# Antibody Fv variants against RsxB

The target is the bacterial electron transport complex subunit RsxB.

Target sequence: MSRKNKGKNKVTVYPDWCKGCGICVEFCPGKVLGLSLEGKAVVEREEDCIRCGFCELHCPDFAIVVSDKEPMENGLSEKDAETAPPKKKAGKGA

Starting Fv, with heavy chain (HC) and light chain (LC) each numbered sequentially: VH: QVQLVQSGAEVKKPGASVKVSCKAFGYTFTSHAIHWVRQAPGQGLEWVGWILTYSGITNYAQKFQGRVTMTRDTSISTAYMELSRLRSDDTAVYYCARRGDYPAALAIWGQGTMVTVSS VL: DIQMTQSPSSVSASVGDRVTIACRASESVNVLLNWYQQRPGKAPQLLIYAADILESGVPSRFSGSGSGTDFTLTINSLQPEDFATYYCQQGMSLSWTFGGGTKLEIK

Backbone model:
């Protein structure tokens, strides 16, 4: 459960459960989570998740799950995956 | 230059309250939580709590629950910690602190405020 | 609360020595473990965050290691300015906790 887990994680937020306390945004080590315009947690930098367990443990709404990232399967070819645009800088929390 | 500047030393009697201020400079105050940490003379560091400065949401260490109140005034970029029903074992230096780029660590510290509780 | 136990509580060493300080958590904190240096009369200063990453401006003679419950701070080739108290701190819980400190004194 170290930084070598980066890129292997799927981070899912269930917005209907999230009440927008902002704890996960403030304390996420990889700055994976931000706040939407509706004040809900959203995933901004999924590839930077280190699977530390903080957000799942401390979400008062139980609105966040971290799971294994599925293999690339959604119609993307090897060529398309290799040419995908680089990750954009995520916005700051809050 | 990012810095936190705290109010001056206080001398209080048991049973009183104290309110320490922490003024932020050089960054957007509402972008970061403020933590409070105290240190009794000759003792280690003790986390008191944090406040999310944009919303005012707080979290306090269990031993301070019911005696500590953390607030902020975003118009003057200032956080406050008020401790009530003071007793002699509340004598300590009280620090405010903020995270750096890494969210789970305290990179920026105020200079500390000595609070002395004596009869 | 997650208890953080530091050992030793104090150590005497000479300039040029290598010193190792241990920190143990009562339950896993993953890599959310930080080290601070505090010189007498001064505020604490962050040395190492995320178990093993040096804060900007910290000399390379400082290093950290560990994950889960067992962590180590190492200072290679002690300098006069390194005589201070060192604290570990976990950030895994919403209620942060510090270790009891390790005072490093000149022999």
């Amino acid at each position: 459960m170290s930084r070598k887990n980066k890129g292997k994680n799927k981070v899912t937020v269930y917005p209907d459960w999230c009440k927008g306390c902002g704890i996960c945004v403030e304390f996420c080590p990889g700055k994976v989570l931000g706040l939407s315009l509706e004040g809900k947690a959203v995933v901004e930098r999924e590839e930077d998740c280190i699977r530390c367990g903080f957000c799942e443990l401390h979400c008062p709404d139980f609105a966040i799950v971290v799971s294994d990232k599925e293999p690339m399967e959604n119609g993307l070819s090897e060529k398309d995956a290799e040419t995908a645009p680089p990750k954009k800088k995520a916005g700051k929390g809050a | 230059q990012v810095q936190l500047v705290q109010s001056g030393a206080e001398v209080k009697k048991p049973g009183a309250s104290v309110k320490v201020s922490c003024k932020a400079f050089g960054y957007t105050f509402t972008s970061h939580a403020i933590h409070w940490v105290r240190q009794a003379p000759g003792q280690g560091l003790e986390w008191v709590g944090w406040i999310l400065t944009y919303s005012g949401i707080t979290n306090y260490a269990q031993k301070f629950q019911g005696r500590v109140t953390m607030t902020r005034d975003t118009s003057i970029s200032t956080a406050y910690m008020e401790l009530s029903r003071l007793r002699s074992d509340d004598t300590a230096v009280y620090y405010c602190a903020r995270r750096g780029d890494y969210p789970a660590a305290l990179a920026i510290w105020g200079q500390g405020t000595m609070v002395t509780v004596s009869s | 609360d997650i208890q953080m136990t530091q050992s030793p509580s104090s150590v005497s060493a000479s300039v040029g020595d290598r010193v190792t300080i241990a920190c143990r958590a009562s339950e896993s904190v993953n890599v959310l473990l930080n080290w601070y240096q505090q010189r007498p009369g001064k505020a604490p200063q962050l040395l190492i965050y995320a178990a093993d990453i040096l804060e900007s401006g910290v000399p390379s003679r400082f290093s950290g290691s560990g994950s889960g419950t067992d962590f180590t701070l190492t200072i290679n080739s002690l300098q006069p300015e390194d005589f201070a108290t060192y604290y570990c701190q976990q950030g895994m819980s919403l209620s942060w906790t510090f270790g009891g400190g390790t005072k490093l004194e000149i022999k």

Every structure and every effect on binding described here is computed rather than measured.

## CDR-L3 and CDR-H1 beside the target's helices

The first variant changes LC Ser93 to Arg in CDR-L3, where the serine only grazes target Phe54 and His58. In predicted binding, it is on par with its parent, the starting Fv, and is not kept. The arginine lies against target Leu57, but this added contact appears to be worth little.

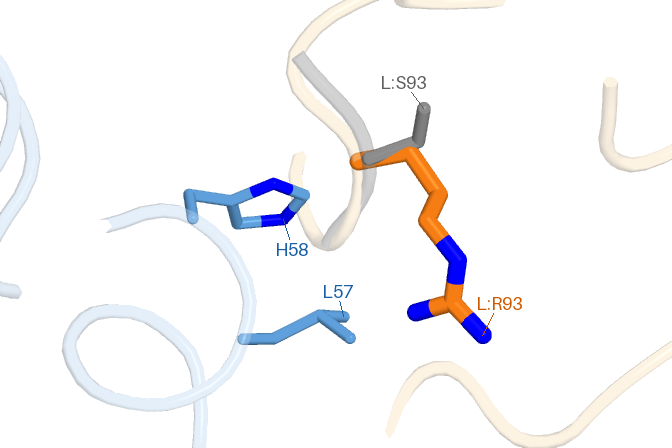
LC Ser93 to Arg, with the old side chain in gray, the new one in orange, and target Leu57 and His58 in blue. Here and below, any dashes link polar atoms that lie close in one sampled model; the text follows the consensus of the predictions, so the two can differ.

HC His35 to Met replaces a CDR-H1 residue in slight contact with target Phe27. The computed affinity shows essentially no change, and the parent stays. Methionine fits more closely against Phe27, as suits a flexible nonpolar side chain, though evidently without an advantage over histidine.

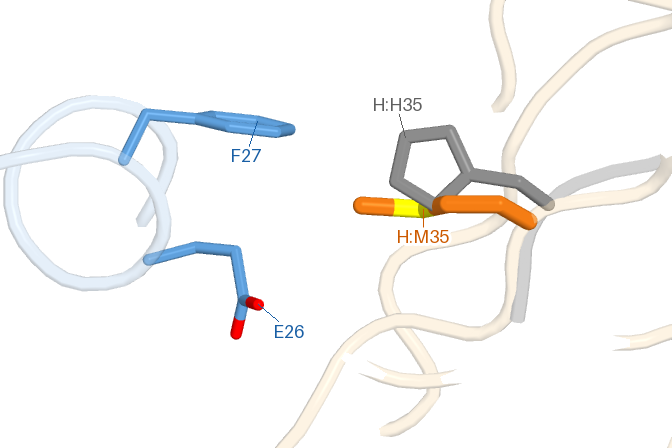
HC His35 to Met, with target Glu26 and Phe27.

## CDR-H2 and the region around target Cys21

In CDR-H2, HC Leu52 rests against target Glu26. If it is changed to Asn, the Fv is expected to bind worse, so leucine stays. The variant cannot be placed on the target with confidence, which leaves no new contacts to interpret. Asparagine is close to leucine in size but polar, so the loss of nonpolar surface is a plausible cause.

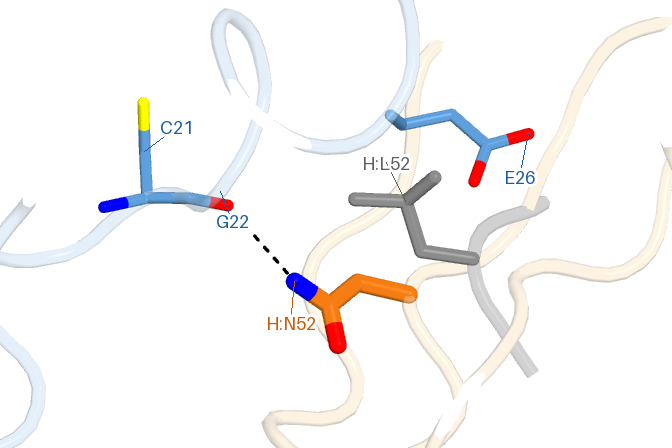
HC Leu52 to Asn, with target Cys21, Gly22 and Glu26.

Further along the loop, HC Ser55 to Asn replaces a residue that makes no lasting contact with the target. The substitution is predicted to make the binder superior to the parent, and it is carried forward. Asn55 forms a hydrogen bond to the backbone of target Cys21, and elsewhere LC Ser67 comes to rest on target Met1. The amide extends further than serine's hydroxyl, which probably lets it reach the main chain of this target loop.

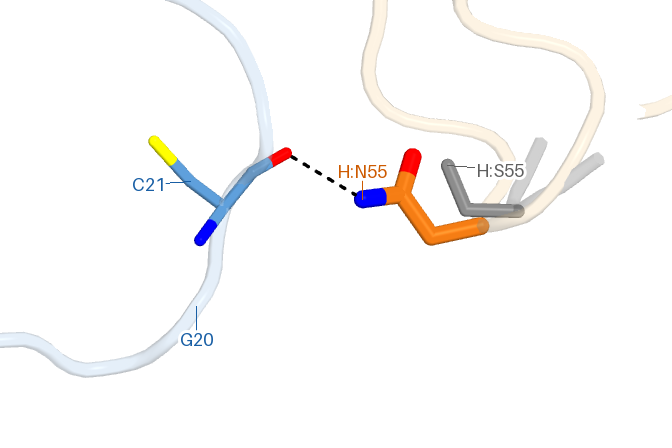
HC Ser55 to Asn, with target Gly20 and Cys21.

HC Asn55 to Ile puts a branched hydrocarbon in place of the amide bonded to target Cys21. Modelled against the target, this variant shows a loss in affinity, and Asn55 is retained. Isoleucine still touches Cys21, but its side chain cannot form a hydrogen bond. The contacts of HC Tyr54 with target Leu35 and LC Ser67 with target Met1 also disappear. Taken with the serine result, this suggests that the position needs both reach and a polar end.

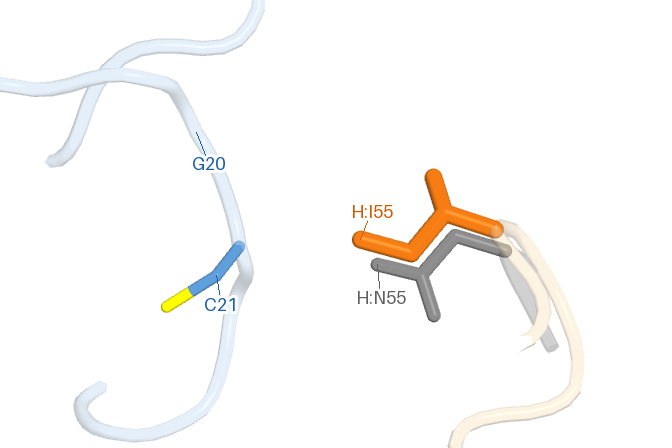
HC Asn55 to Ile, with target Gly20 and Cys21.

## The light chain near the target's N-terminus and Cys52

LC Ile53, in CDR-L2, lightly brushes target Arg3. If it becomes Asp, the Fv is predicted to bind better, and this variant becomes the parent. The aspartate only skims target Ser2, so direct contacts do not explain the gain. One possibility is electrostatic: the target's N-terminal stretch is rich in lysine and arginine, and should suit a carboxylate more than a hydrocarbon.

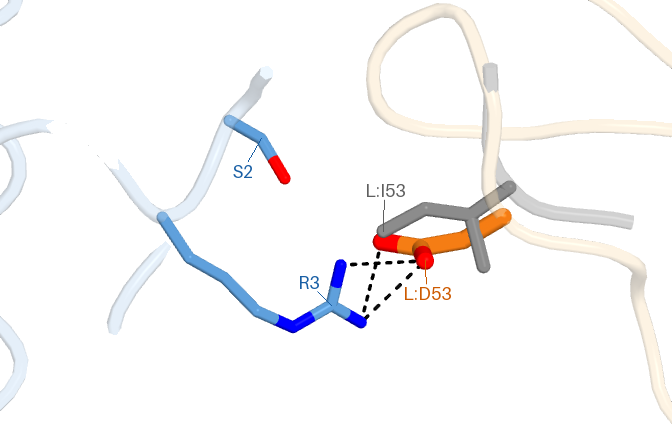
LC Ile53 to Asp, with target Ser2 and Arg3.

LC Asn30 to Asp adds a negative charge in CDR-L1, where the asparagine sits against target Cys52. For modelled binding, the variant is level with the parent and is set aside. Aspartate keeps the Cys52 contact, probably because its shape is so similar. Across the interface, HC Tyr54 loses a hydrogen bond to the backbone of target Gly20 and its contact with Gly22, at no evident net cost.

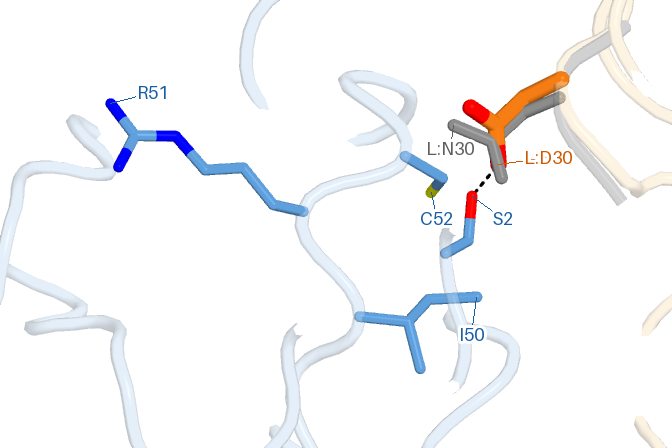
LC Asn30 to Asp, with target Ser2, Ile50, Arg51 and Cys52.

## CDR-H2 against target Ile23 and Glu26

HC Leu52 to Asn is now made in the parent carrying HC Asn55 and LC Asp53, where the leucine lies across target Gly22, Ile23 and Glu26. The result is a large loss in predicted affinity, and leucine stays.

Asn52 bonds to the backbone of target Cys21, and the surrounding contacts rearrange. HC His35 gains a hydrogen bond to target Glu26, HC Trp50 leans on that same glutamate, and HC Asn55 bonds to the backbone of target Gly20. Meanwhile, the backbone of HC Ala33 loses its bond to Glu26, and HC Tyr54 loses its bonds to the target backbone at Gly20 and Cys21. The new polar contacts apparently cannot make up for the leucine's packing and the bonds they displace.

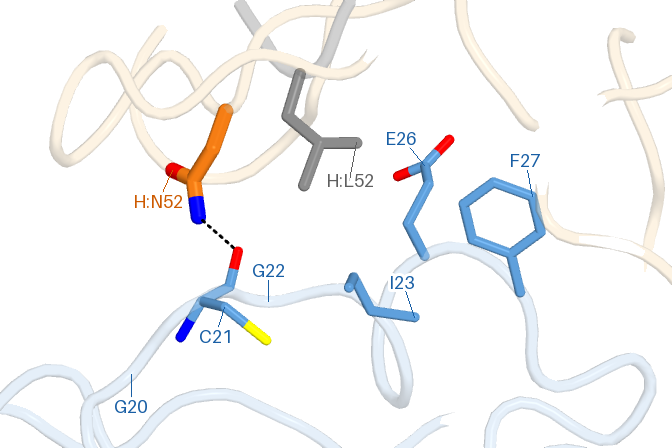
HC Leu52 to Asn, with target Gly20 through Ile23, Glu26 and Phe27.

HC Leu52 to Met offers the same patch of target Gly22, Ile23 and Glu26 an unbranched side chain. With this substitution, the Fv is expected to bind about equally well, and the parent is unchanged. Methionine covers Gly22 and Ile23, although it no longer rests on Glu26. The contrast with asparagine suggests that nonpolar bulk matters here more than exact shape.

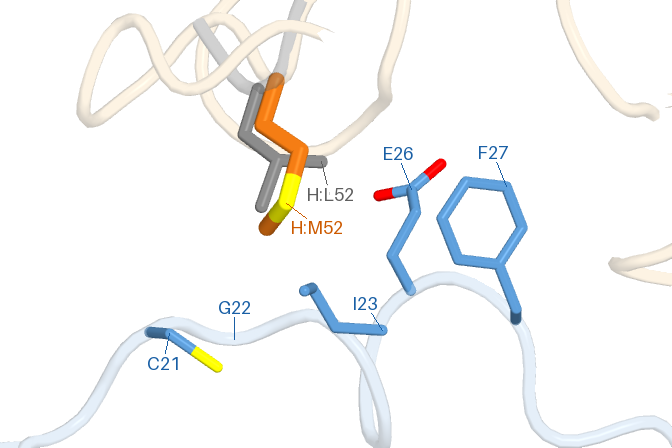
HC Leu52 to Met, with target Cys21, Gly22, Ile23, Glu26 and Phe27.

## CDR-H3 and CDR-L1 around target Pro29

HC Pro103 to Asn alters a CDR-H3 residue nestled against target Phe27, Cys28, Pro29 and Lys31. In terms of computed binding, the variant is superior to the parent and takes its place.

The main chain of Asn103 forms a hydrogen bond with that of target Pro29. HC Arg99 also settles against target Glu26 and bonds to the backbone of Glu26 and Cys28, while HC Tyr54 gives up bonds to the target backbone from Gly20 through Gly22. Proline restricts the main chain and has no amide hydrogen to donate. The benefit may therefore come from freeing the loop to sit differently, more than from the asparagine side chain itself.

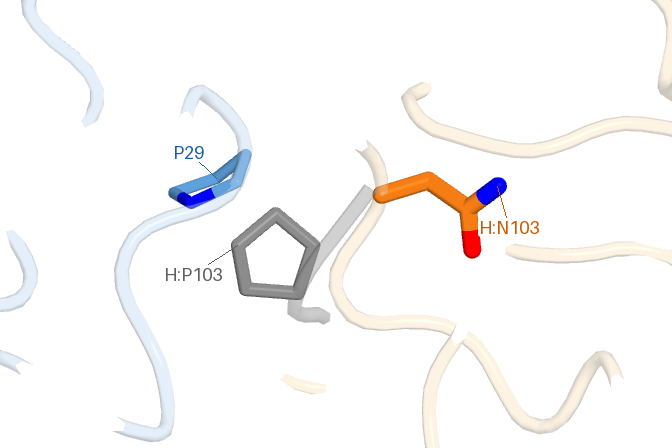
HC Pro103 to Asn beside target Pro29, with the old binder superimposed on the new pose.

LC Leu32 to Tyr places an aromatic ring in CDR-L1, where the leucine meets target Cys52 and Phe54. The prediction for this variant is a large drop in affinity, and it is not kept. Tyrosine retains both contacts and adds target Pro29, while LC Leu94 picks up target Ile23 and Phe27. However, HC Trp50 parts from target Ile23, HC Tyr102 from target Lys31, and LC Ala50 from target Lys4. The larger ring probably shifts how the target sits across both chains.

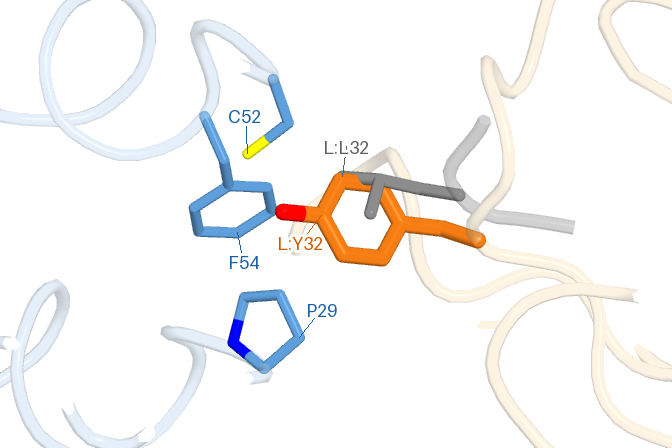
LC Leu32 to Tyr, with target Pro29, Cys52 and Phe54.

HC Asn103 shares a main-chain hydrogen bond with target Pro29. If it is changed to Thr, the Fv is predicted to bind about as well, and Asn103 remains. Threonine makes only faint contact with Pro29, but neighbouring HC Ala104 now lies against that residue. This fits the idea that the absence of proline matters more than a particular side chain or bond.

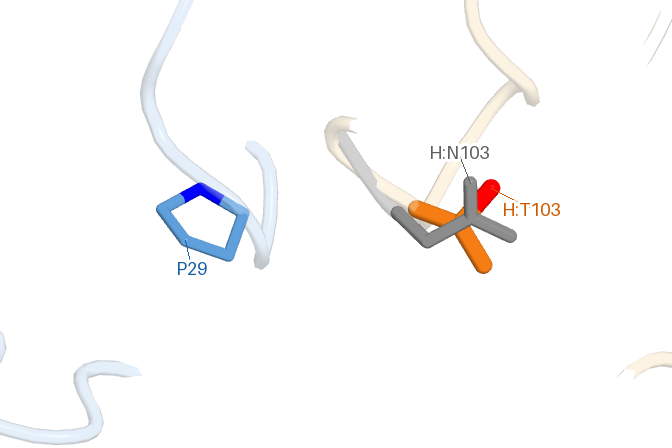
HC Asn103 to Thr, with target Pro29.

HC Tyr102 to Asp exchanges a ring lying against target Lys31 and Arg45 for a short acid. Modelled binding is comparable to that of the parent, which stays. Despite its charge, the aspartate forms no salt bridge with either residue and merely grazes target Pro29. HC Arg99 and HC Asn103 also lose their hydrogen bonds to the Pro29 backbone. The contacts do not explain why these losses cost so little.

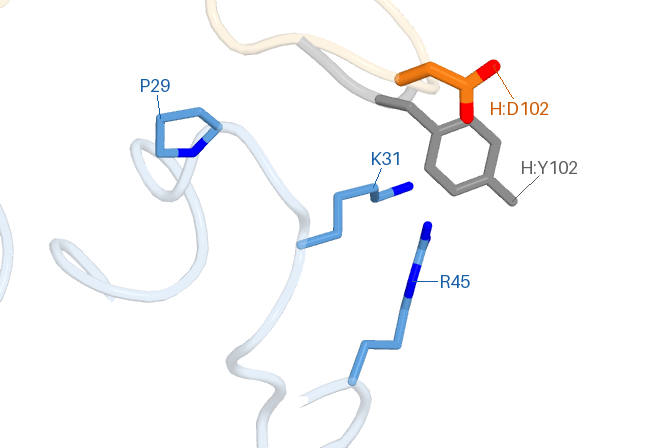
HC Tyr102 to Asp, with target Pro29, Lys31 and Arg45.

## Heavy-chain loops near target Lys31 and Cys21

HC His32 to Tyr enlarges a CDR-H1 residue that just reaches target Glu26 and Lys31. The variant shows no real change in computed affinity and is not carried forward. The tyrosine ring lies against Lys31, but a contact with such a flexible side chain may contribute little.

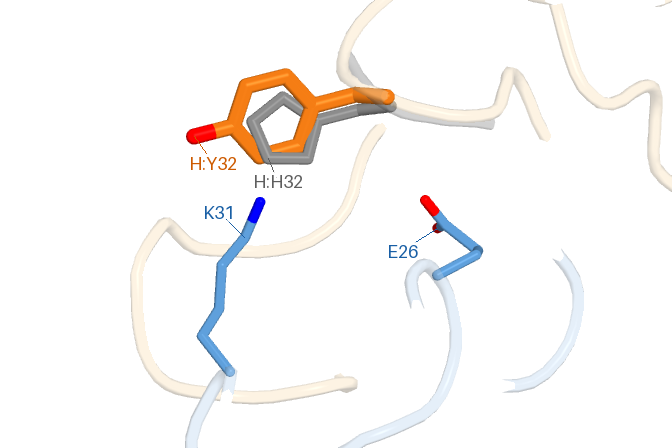
HC His32 to Tyr, with target Glu26 and Lys31.

HC Tyr102 to Phe removes the hydroxyl from the ring beside target Lys31 and Arg45. With this change, the Fv is expected to bind much as before, so tyrosine stays. Phenylalanine preserves both contacts, though the main-chain bond between HC Asn103 and target Pro29 is lost. The hydroxyl seems dispensable, consistent with the tolerance for aspartate here.

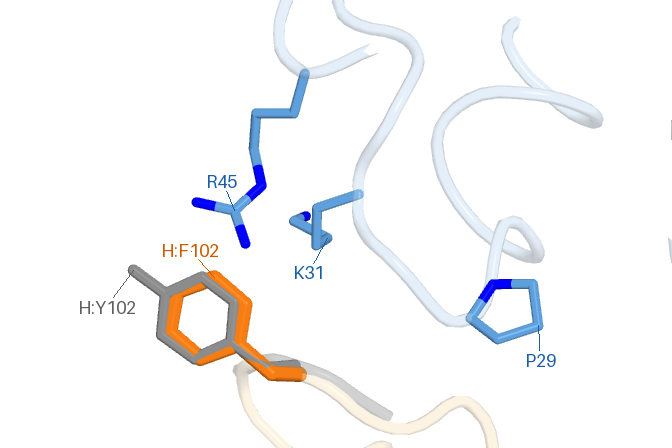
HC Tyr102 to Phe, with target Pro29, Lys31 and Arg45.

In CDR-H2, HC Ile57 to Pro replaces a side chain resting on target Cys21. The substitution leaves predicted binding on par with the parent and is not adopted. Proline has no stable contact with the target, and HC Trp50 loses touch with target Ile23. The isoleucine's contact therefore seems to contribute little.

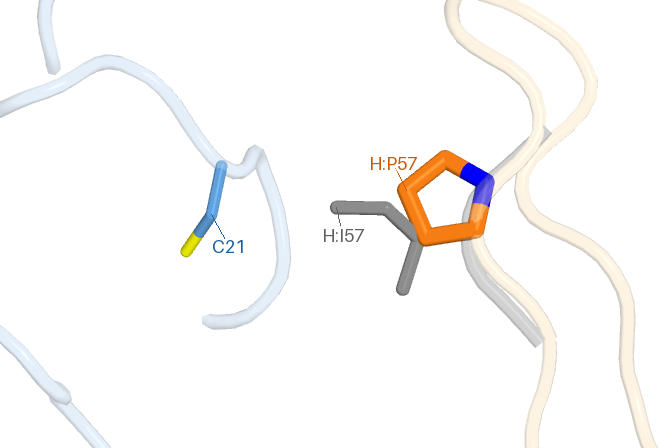
HC Ile57 to Pro, with target Cys21.

HC Asp101 to Tyr removes a negative charge from CDR-H3, where the aspartate has only marginal contact with target Lys31. Modelled affinity is essentially unchanged, and the parent is retained. Tyrosine likewise only brushes Lys31, and HC Tyr102 loses its contact with that lysine. Neither side chain at position 101 engages the target closely, which probably accounts for the tolerance.

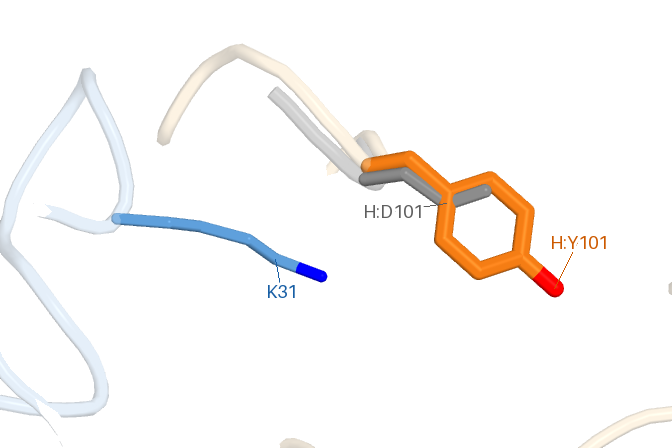
HC Asp101 to Tyr, with target Lys31.

## The whole interface

The best design overall carries HC Ser55 to Asn, LC Ile53 to Asp and HC Pro103 to Asn. It is predicted to bind far better than the starting Fv, and its interface is modelled with confidence.

Final sequence: VH: QVQLVQSGAEVKKPGASVKVSCKAFGYTFTSHAIHWVRQAPGQGLEWVGWILTYNGITNYAQKFQGRVTMTRDTSISTAYMELSRLRSDDTAVYYCARRGDYNAALAIWGQGTMVTVSS VL: DIQMTQSPSSVSASVGDRVTIACRASESVNVLLNWYQQRPGKAPQLLIYAADDLESGVPSRFSGSGSGTDFTLTINSLQPEDFATYYCQQGMSLSWTFGGGTKLEIK

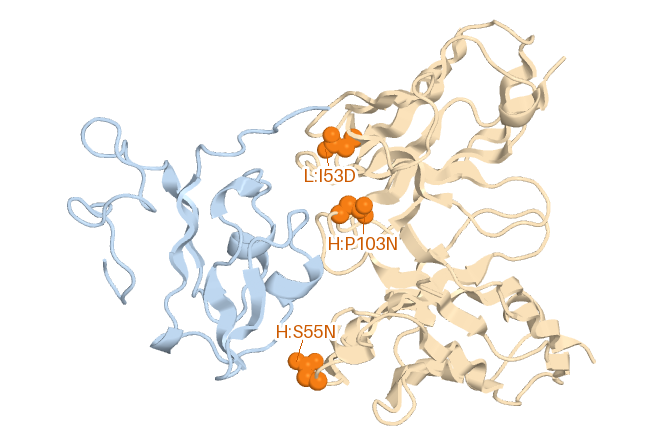
The final complex, with the target in pale blue, the binder in pale orange, and side chains that differ from the start as orange spheres.

## What the RsxB surface wants from a binder

The predictions favor nonpolar side chains against the target's helices. HC Trp50 and LC Trp96 meet target Phe27, and LC Leu94 covers target Phe54 and His58, although no variant tests these positions. The direct evidence is at HC 52, where leucine or methionine suits target Ile23, and at LC 32, where leucine fits against target Cys52 and Phe54.

Around this packing, they favor polar groups that reach the target's main chain. HC Asn55 bonds to target Cys21, and HC Arg99 to target Glu26, Cys28 and Pro29. At HC 103, asparagine and threonine serve about equally. An acid is favored at LC 53, and in the final model both LC Asp52 and LC Asp53 form salt bridges with target Lys4.

The predictions argue against asparagine at HC 52 and tyrosine at LC 32 most strongly, and also disfavor serine or isoleucine at HC 55, isoleucine at LC 53 and proline at HC 103. The substitutions made at HC 32, 35, 57, 101 and 102 and at LC 30 and 93 change little, so an extra contact alone is a poor reason to expect tighter binding.